# Fitting a nanobody to a bacterial plasmid stabilization protein

The site on this bacterial plasmid stabilization system protein poses a problem of mixed chemistry. Greasy helix side chains lie among arginines and an aspartate, next to a short strand. A binder has to cover the nonpolar surface without leaving buried charges unpaired.

Target sequence: MPAVVRPTSAACADLLAAHDWYEHQSPGLGKDFVRMADAAFAGITRQPLLFPPVHRGLRRVLLRRFPYAVYYRVDDDAIRVIAVLHTAMDLGRLGER

Starting nanobody: QVQLVESGGGSVQAGGSLRLSCAASGTISDIYAMGWFRQAPGKEREGVAALRPLSGTTYYADSVKGRFTVSLDNAKNTVYLQMNSLKPEDTALYYCAADLGYSLNPLPPSVYDYWGQGTQVTVSA

Folding the sequences together gives this model.
Amino acid sequence: MPAVVRPTSAACADLLAAHDWYEHQSPGLGKDFVRMADAAFAGITRQPLLFPPVHRGLRRVLLRRFPYAVYYRVDDDAIRVIAVLHTAMDLGRLGER
Amino acid sequence: QVQLVESGGGSVQAGGSLRLSCAASGTISDIYAMGWFRQAPGKEREGVAALRPLSGTTYYADSVKGRFTVSLDNAKNTVYLQMNSLKPEDTALYYCAADLGYSLNPLPPSVYDYWGQGTQVTVSA
């Protein structure tokens, strides 16, 4: 099994911000968003190299039901989730991370 | 800083029930998982049950599925472990823990940042 790693503090902040935004739109929607993120993390953990890099070694997986993607790297057989962002987001922002 | 205080441990006959409580205080808005762990004499600490506050998702070790239920009272910032159909093998020091990093699997003890002091559960044959 690949090494289990924690998302960066920025990625955790992304998750919380999206959760709070969706929960404000409709009660329970933030909870659904986090469940879709959990499913994406499980998929990444099982097959970290399944999706090819999209930019400079960075990999991406889309969430079900929500226009969000999980961005991660696989370094030295470890998985680093660095962002959970809206798919319309400029990839340049990821370079700041 | 997060502080965790367990309570509800004690002695019970096999087949009995106990409910453990873990009150969380401090910067609790950043808690992405709360877990229950146990350590029997001569054994390693093992995950028993965990819950994600944001999604309500629960996780259980196979040895306790169907017998133990983890739940959260958000108003009291308190997580509970309802333990039914207790067996002598459940005898252990039980710990509550909090994960601030949204670890991909919340059952391994190694992913938890803050720990309570533990509460003893003893199940007599």

All structures and binding effects described here come from computation, and none is a laboratory measurement. Residues are numbered sequentially along each chain, without an antibody numbering scheme. Mutations are always in the binder, and each mutant is compared with the parent, the best design up to that point.

## CDR2 and the helical face

The first mutant combines D30E and S55D. D30 has no steady contact, while S55 rests on target V34 and forms a backbone hydrogen bond with target R35. The predicted interaction is weakened, and no reliable pose emerges. An acid near target D38 may be unwelcome, though either mutation could be responsible.

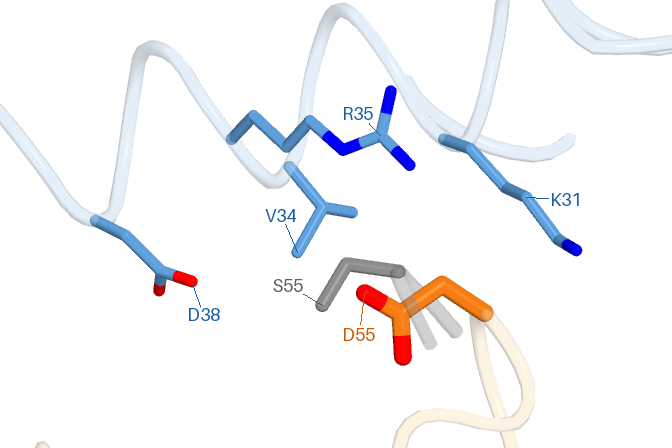
S55D near target K31, V34, R35 and D38, with the old side chain gray, the new one orange and target residues blue. In every panel, a dashed line is a polar contact in that particular model; only those that persist from model to model count as bonds in the text.

L54T shortens a leucine lying against target L16 and H19, and D113T removes a salt bridge to target R6. The mutant shows a loss in predicted affinity and cannot be placed with confidence. It gives up nonpolar bulk and a charge pair together, so their costs cannot be separated.

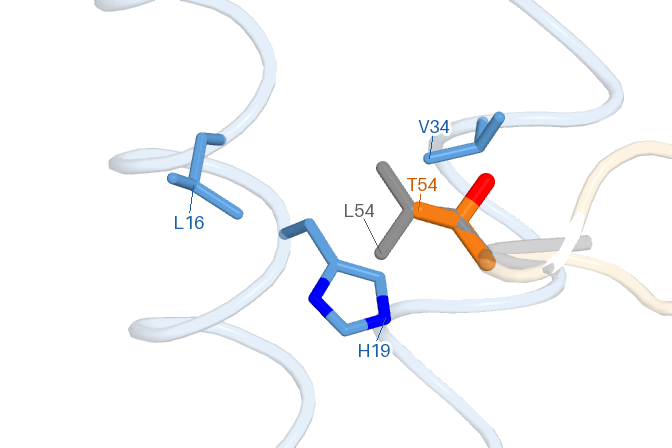
L54T, overlaid on the parent's pose, beside target L16, H19 and V34.

## CDR3 and the surface around target F41

Consider T57S with L104E. T57 grazes target R35 and D38, and L104 packs against target P7 and F41. The pair greatly helps predicted binding, and this mutant becomes the parent.

The pose shifts, with E104 forming a salt bridge to target R46 and S57 only brushing target R35. Binder Y32 gains contacts with target P7 and D38, while binder Y102 leaves target L15 and V34, and binder D99 loses its bridge to target R6. The new charge pair plausibly favors this seating, although neither mutation is tested alone.

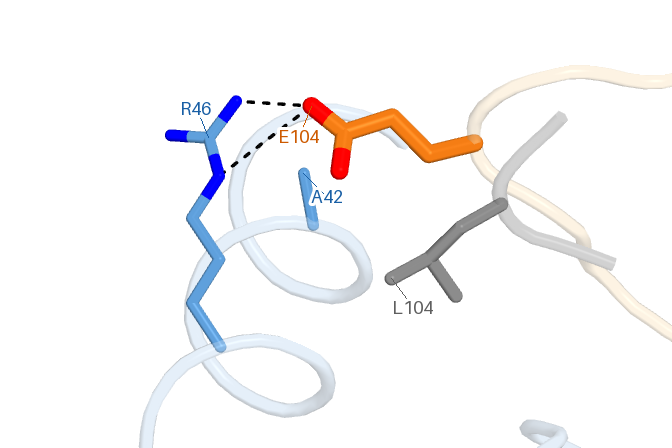
L104E with target A42 and R46, the old binder overlaid on the new pose.

Y102L and E104Y alter two CDR3 contacts. Y102 packs against target V5, D38, F41 and A42 and hydrogen-bonds to the backbones of V5 and D38, while E104 pairs with target R46. The mutations render the modelled binder far less sticky, with no dependable pose. Losing a broad ring and a negative charge at once probably removes too much support.

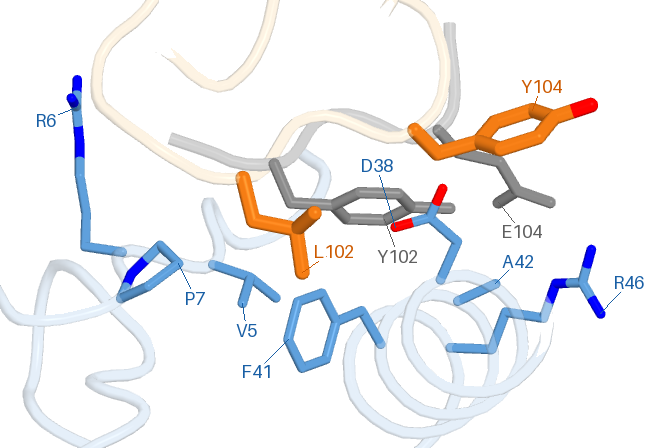
Y102L and E104Y, overlaid on the parent's pose, near target V5, D38, F41 and R46.

Next come Y32A and L54M. Y32 lies against target P7, D38 and F41 and hydrogen-bonds to D38, while L54 touches target L15, L16, H19 and V34. The computed interaction is greatly weakened, and the placement becomes uncertain. Alanine cannot fill a tyrosine's space, and flexible methionine may fit less snugly than leucine.

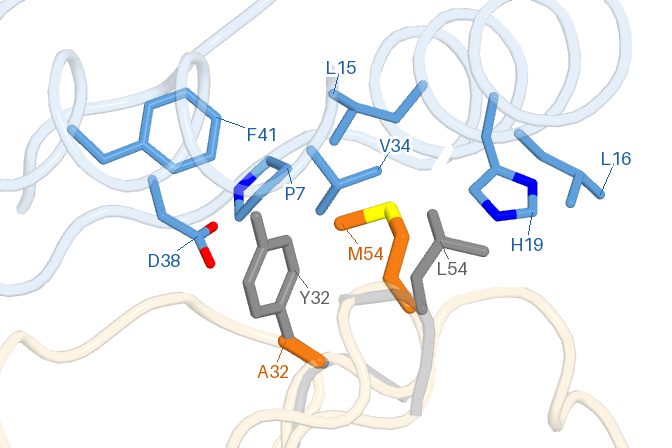
Y32A and L54M, overlaid on the parent's pose, near target P7, L15, H19, D38 and F41.

## Polar contacts along the helices

D30P replaces an aspartate that now hydrogen-bonds to target S9. Expected affinity falls below the parent's. Proline packs against target C12 and CDR3 gains contacts, but binder R52 loses its bridge to target D38 and binder L54 leaves target H19. Proline cannot keep the side-chain hydrogen bond, and its rigidity may also unsettle neighboring loops.

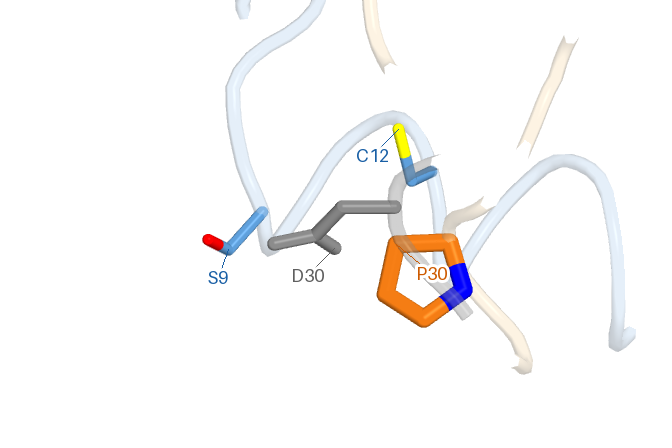
D30P beside target S9 and C12.

Now take R52F with P108L. R52 forms a salt bridge with target D38, and P108 has no lasting contact. The pair helps predicted binding greatly, and both mutations are carried forward.

F52 only skims target D38, and L108 makes no steady contact. Elsewhere, binder D99 regains target R6 and binder E104 adds contacts with target A42 and T45, while binder Y102 loses its packing on target V5. The benefit seems indirect and cannot be assigned to either mutation, but the bridge to D38 appears dispensable.

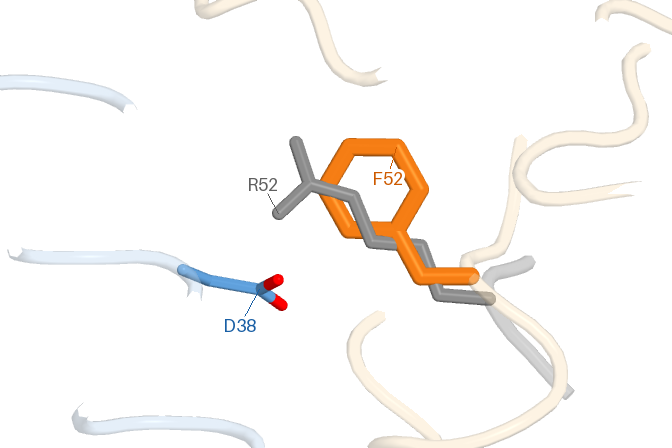
R52F beside target D38.

S55R enlarges a serine that touches target V34, bonds through the backbone to target R35 and now also hydrogen-bonds to target D38. It renders the binder much less sticky in the model, leaving no credible pose. Since the mutant with aspartate here also lost ground, the position probably suits a small, uncharged residue.

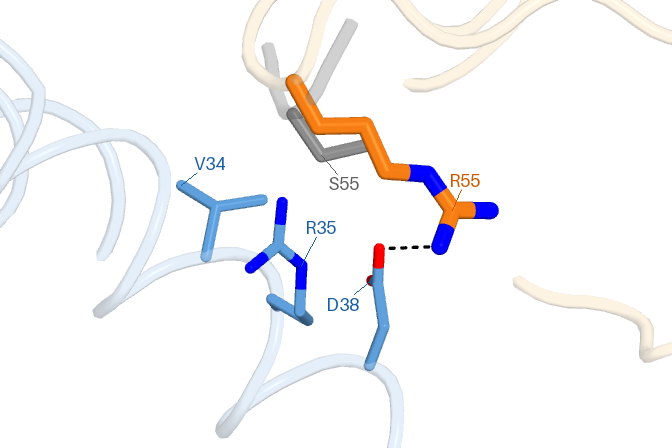
S55R near target V34, R35 and D38.

D30E lengthens the aspartate bonded to target S9, and L54A trims the leucine touching target L15, H19 and V34. The predicted interaction is severely weakened, and the binder finds no settled position. Uncovering the nonpolar patch is a likely cause, though the longer acid may contribute.

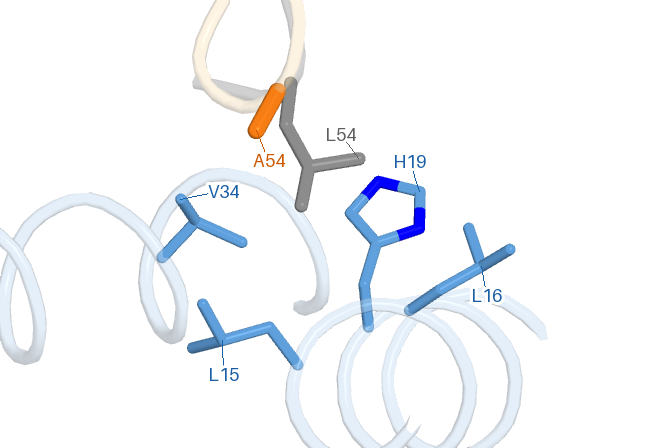
L54A, overlaid on the parent's pose, facing target L15, L16, H19 and V34.

## The target strand and the neighboring helices

S57R and Y102W both add bulk. S57 barely reaches target R35, while Y102 shares a backbone hydrogen bond with target V5 and packs against target D38, F41 and A42. The mutant shows a large loss in computed affinity. R57 remains marginal and W102 keeps the tyrosine's contacts, but binder E104 loses its hydrogen bond to target T45 and its packing on target A42 and R46. The larger ring may displace E104, or R57 may repel target R35.

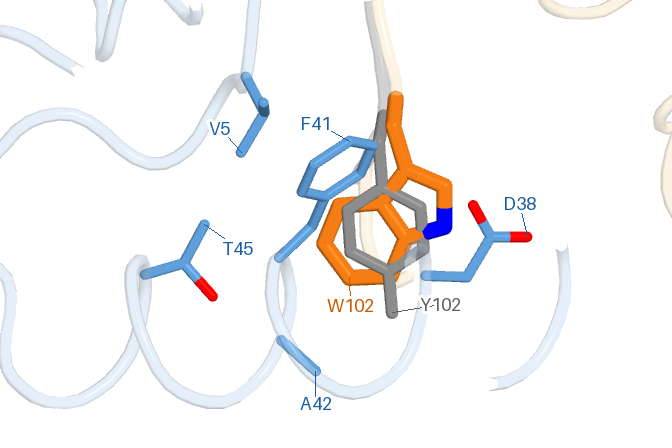
Y102W among target V5, D38, F41, A42 and T45.

Consider L100W, at a leucine that only grazes target R6 and P7. It badly hurts predicted binding. Tryptophan does pack against both residues, but binder D30 loses target S9 and binder E104 loses its bond to target T45. Extra bulk here seems to pry apart contacts elsewhere.

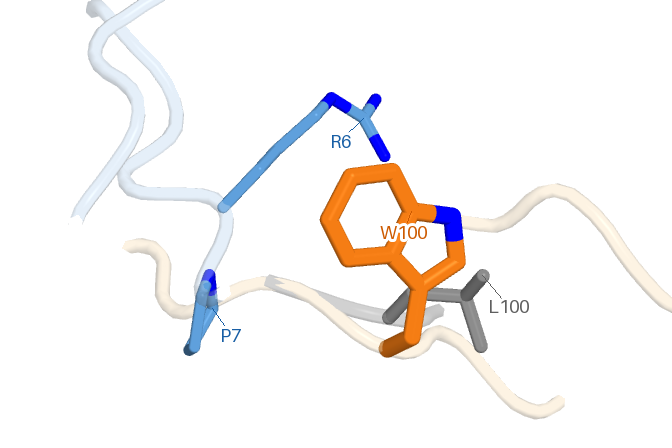
L100W beside target R6 and P7.

Y32N replaces the ring that covers target P7, L15 and F41 and bonds to target D38, while S103Y enlarges a serine just touching target V4. Together they make the modelled binder far less sticky, with no trustworthy pose. Asparagine probably cannot cover that nonpolar surface, and a tyrosine at 103 may also crowd the strand.

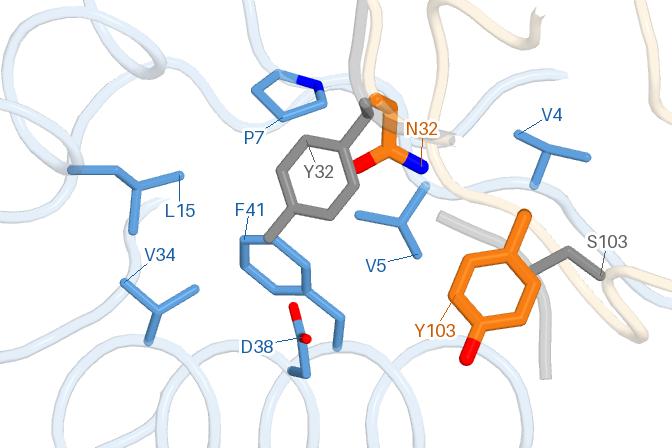
Y32N and S103Y, overlaid on the parent's pose, near target V4, P7, L15, D38 and F41.

G56N and S103T change residues in faint contact with target R35 and V4, respectively. The computed interaction is weakened. N56 reaches target K31, T103 has no steady partner, and binder E104 loses its bond to target T45. These loops may prefer their smallest residues, but the contacts do not settle the cause.

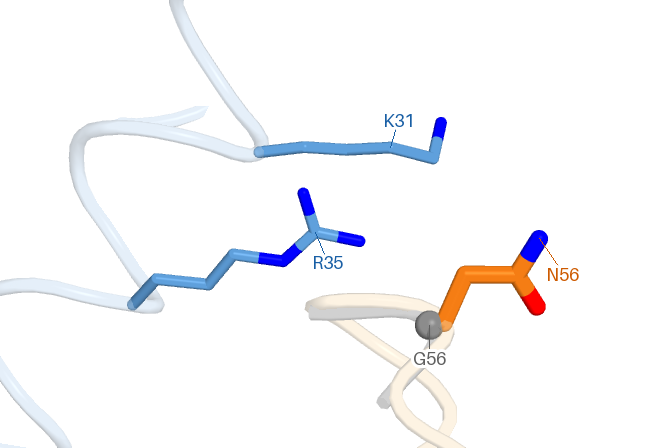
G56N near target K31 and R35.

L54P changes only the leucine resting on target L15, H19 and V34. Predicted affinity drops steeply, and no convincing pose remains. Proline shortens the side chain and constrains the backbone, either of which could spoil the fit to this patch.

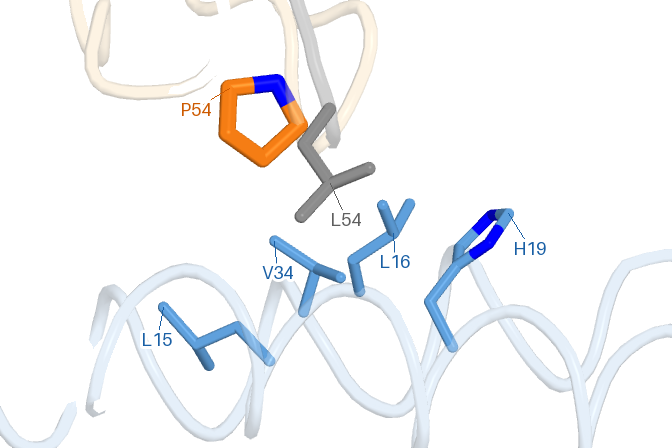
L54P facing target L15, L16, H19 and V34.

Now take D99L, which removes a salt bridge to target R6. It helps predicted binding and joins the parent. L99 packs against target V4, and binder L100 gains a backbone hydrogen bond with R6. Binder D113 still pairs with that arginine, so a second acid may be worth less than nonpolar contact with the strand.

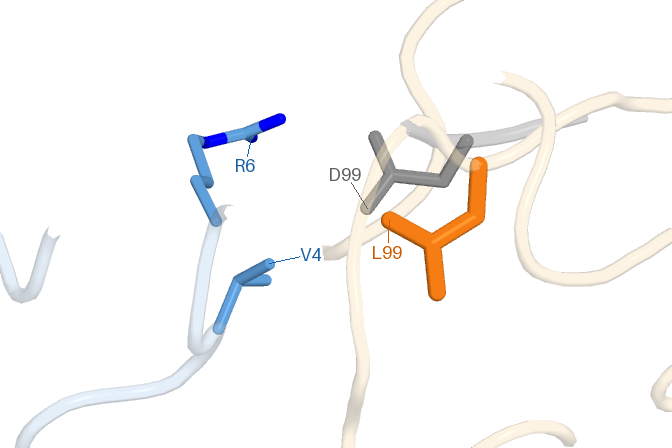
D99L beside target V4 and R6.

## Aromatic contacts and the edge of CDR2

Y32R replaces the tyrosine touching target P7, L15, D38 and F41, and S57Y enlarges the serine at the fringe of target R35. The pair leaves the binder much less sticky in the prediction. Y57 packs against R35, but R32 merely brushes L15, and binder L54, S55 and L100 each lose a contact. Even with an acid nearby, arginine appears a poor substitute for the ring, though Y57 may share the blame.

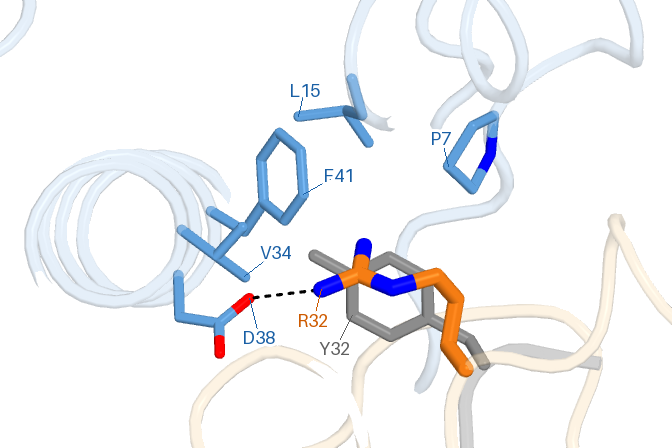
Y32R near target P7, L15, V34, D38 and F41.

L54Y puts a ring where leucine meets target L15, L16, H19 and V34, and Y102A removes the ring lying on target D38, F41 and A42. The modelled interaction is greatly weakened, with no secure placement. One change may overfill its space while the other leaves a cavity.

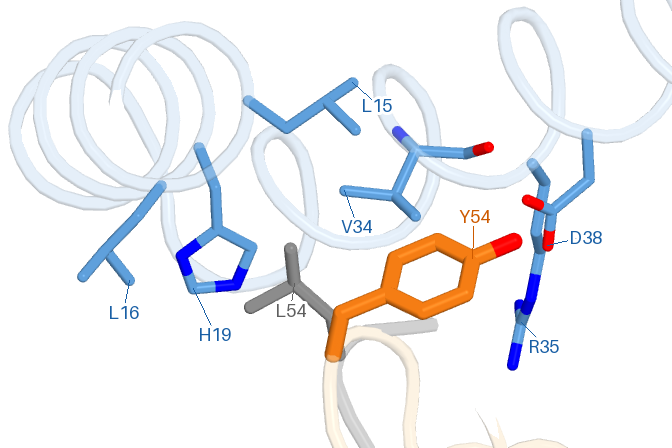
L54Y, overlaid on the parent's pose, near target L15, L16, H19 and V34.

S57Q lengthens the serine grazing target R35, and L99V shortens the leucine packed against target V4. The mutant roughly matches the parent in predicted affinity, and the parent is kept. Q57 stays peripheral, and V99 lightly touches target V4 and R6. Binder L100 loses its backbone bond while binder D30 gains target C12, changes that may offset each other.

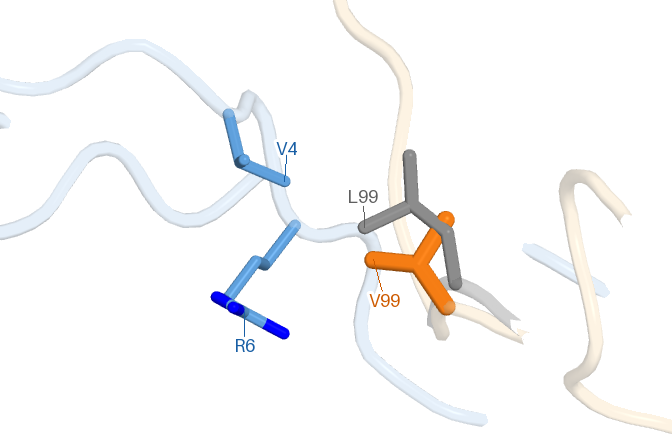
L99V beside target V4 and R6.

Consider S57A with Y102F. S57 sits at the edge of target R35, and Y102 contacts target V5, D38, F41 and A42. The pair leaves predicted binding about the same, so the parent stays. A57 has no steady contact, while F102 keeps the backbone bond and all the packing. This suggests that the ring matters at 102 and its hydroxyl adds little.

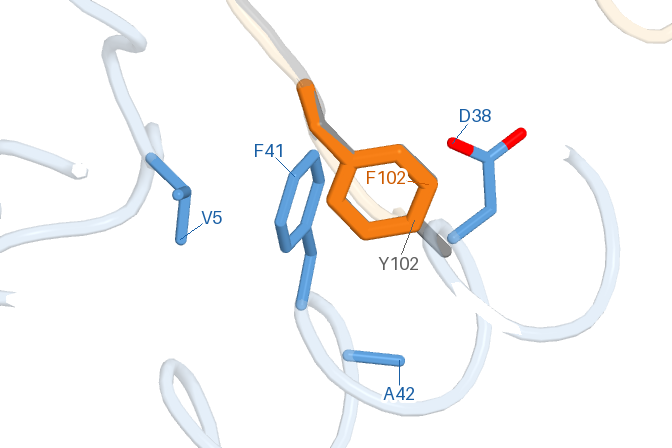
Y102F among target V5, D38, F41 and A42.

## The interface as a whole

The best design carries R52F, T57S, D99L, L104E and P108L. It has a confidently modelled interface and is predicted to bind far better than the starting nanobody.

Final sequence: QVQLVESGGGSVQAGGSLRLSCAASGTISDIYAMGWFRQAPGKEREGVAALFPLSGSTYYADSVKGRFTVSLDNAKNTVYLQMNSLKPEDTALYYCAALLGYSENPLLPSVYDYWGQGTQVTVSA

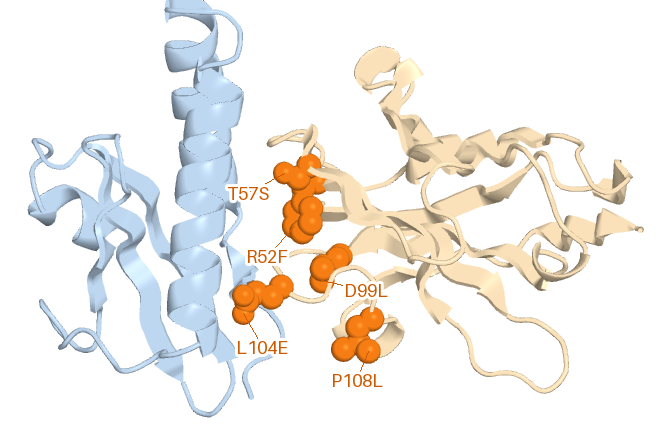
The final complex, with the target pale blue, the binder pale orange and side chains that differ from the start as orange spheres.

The predictions favor two aromatic contacts around target F41: tyrosine at binder position 32, which also bonds to target D38, and tyrosine or phenylalanine at 102. They favor leucine at 54 against target L15, L16, H19 and V34, with a small serine at 55. Every mutant that replaces Y32 or L54 fares worse, although most carry a second mutation.

Along the target's strand, the models favor backbone hydrogen bonds and an aliphatic residue at binder position 99, either leucine or valine. Acids suit the edges, with binder E104 at target R46, D113 at target R6 and D30 at target S9. Binder position 57 tolerates serine, alanine or glutamine.

The predictions argue against proline at 30 or 54, a charged residue at 55, tryptophan at 100 and, less directly, at 102. They also caution against keeping every salt bridge, since the favored design does without those from binder positions 52 and 99.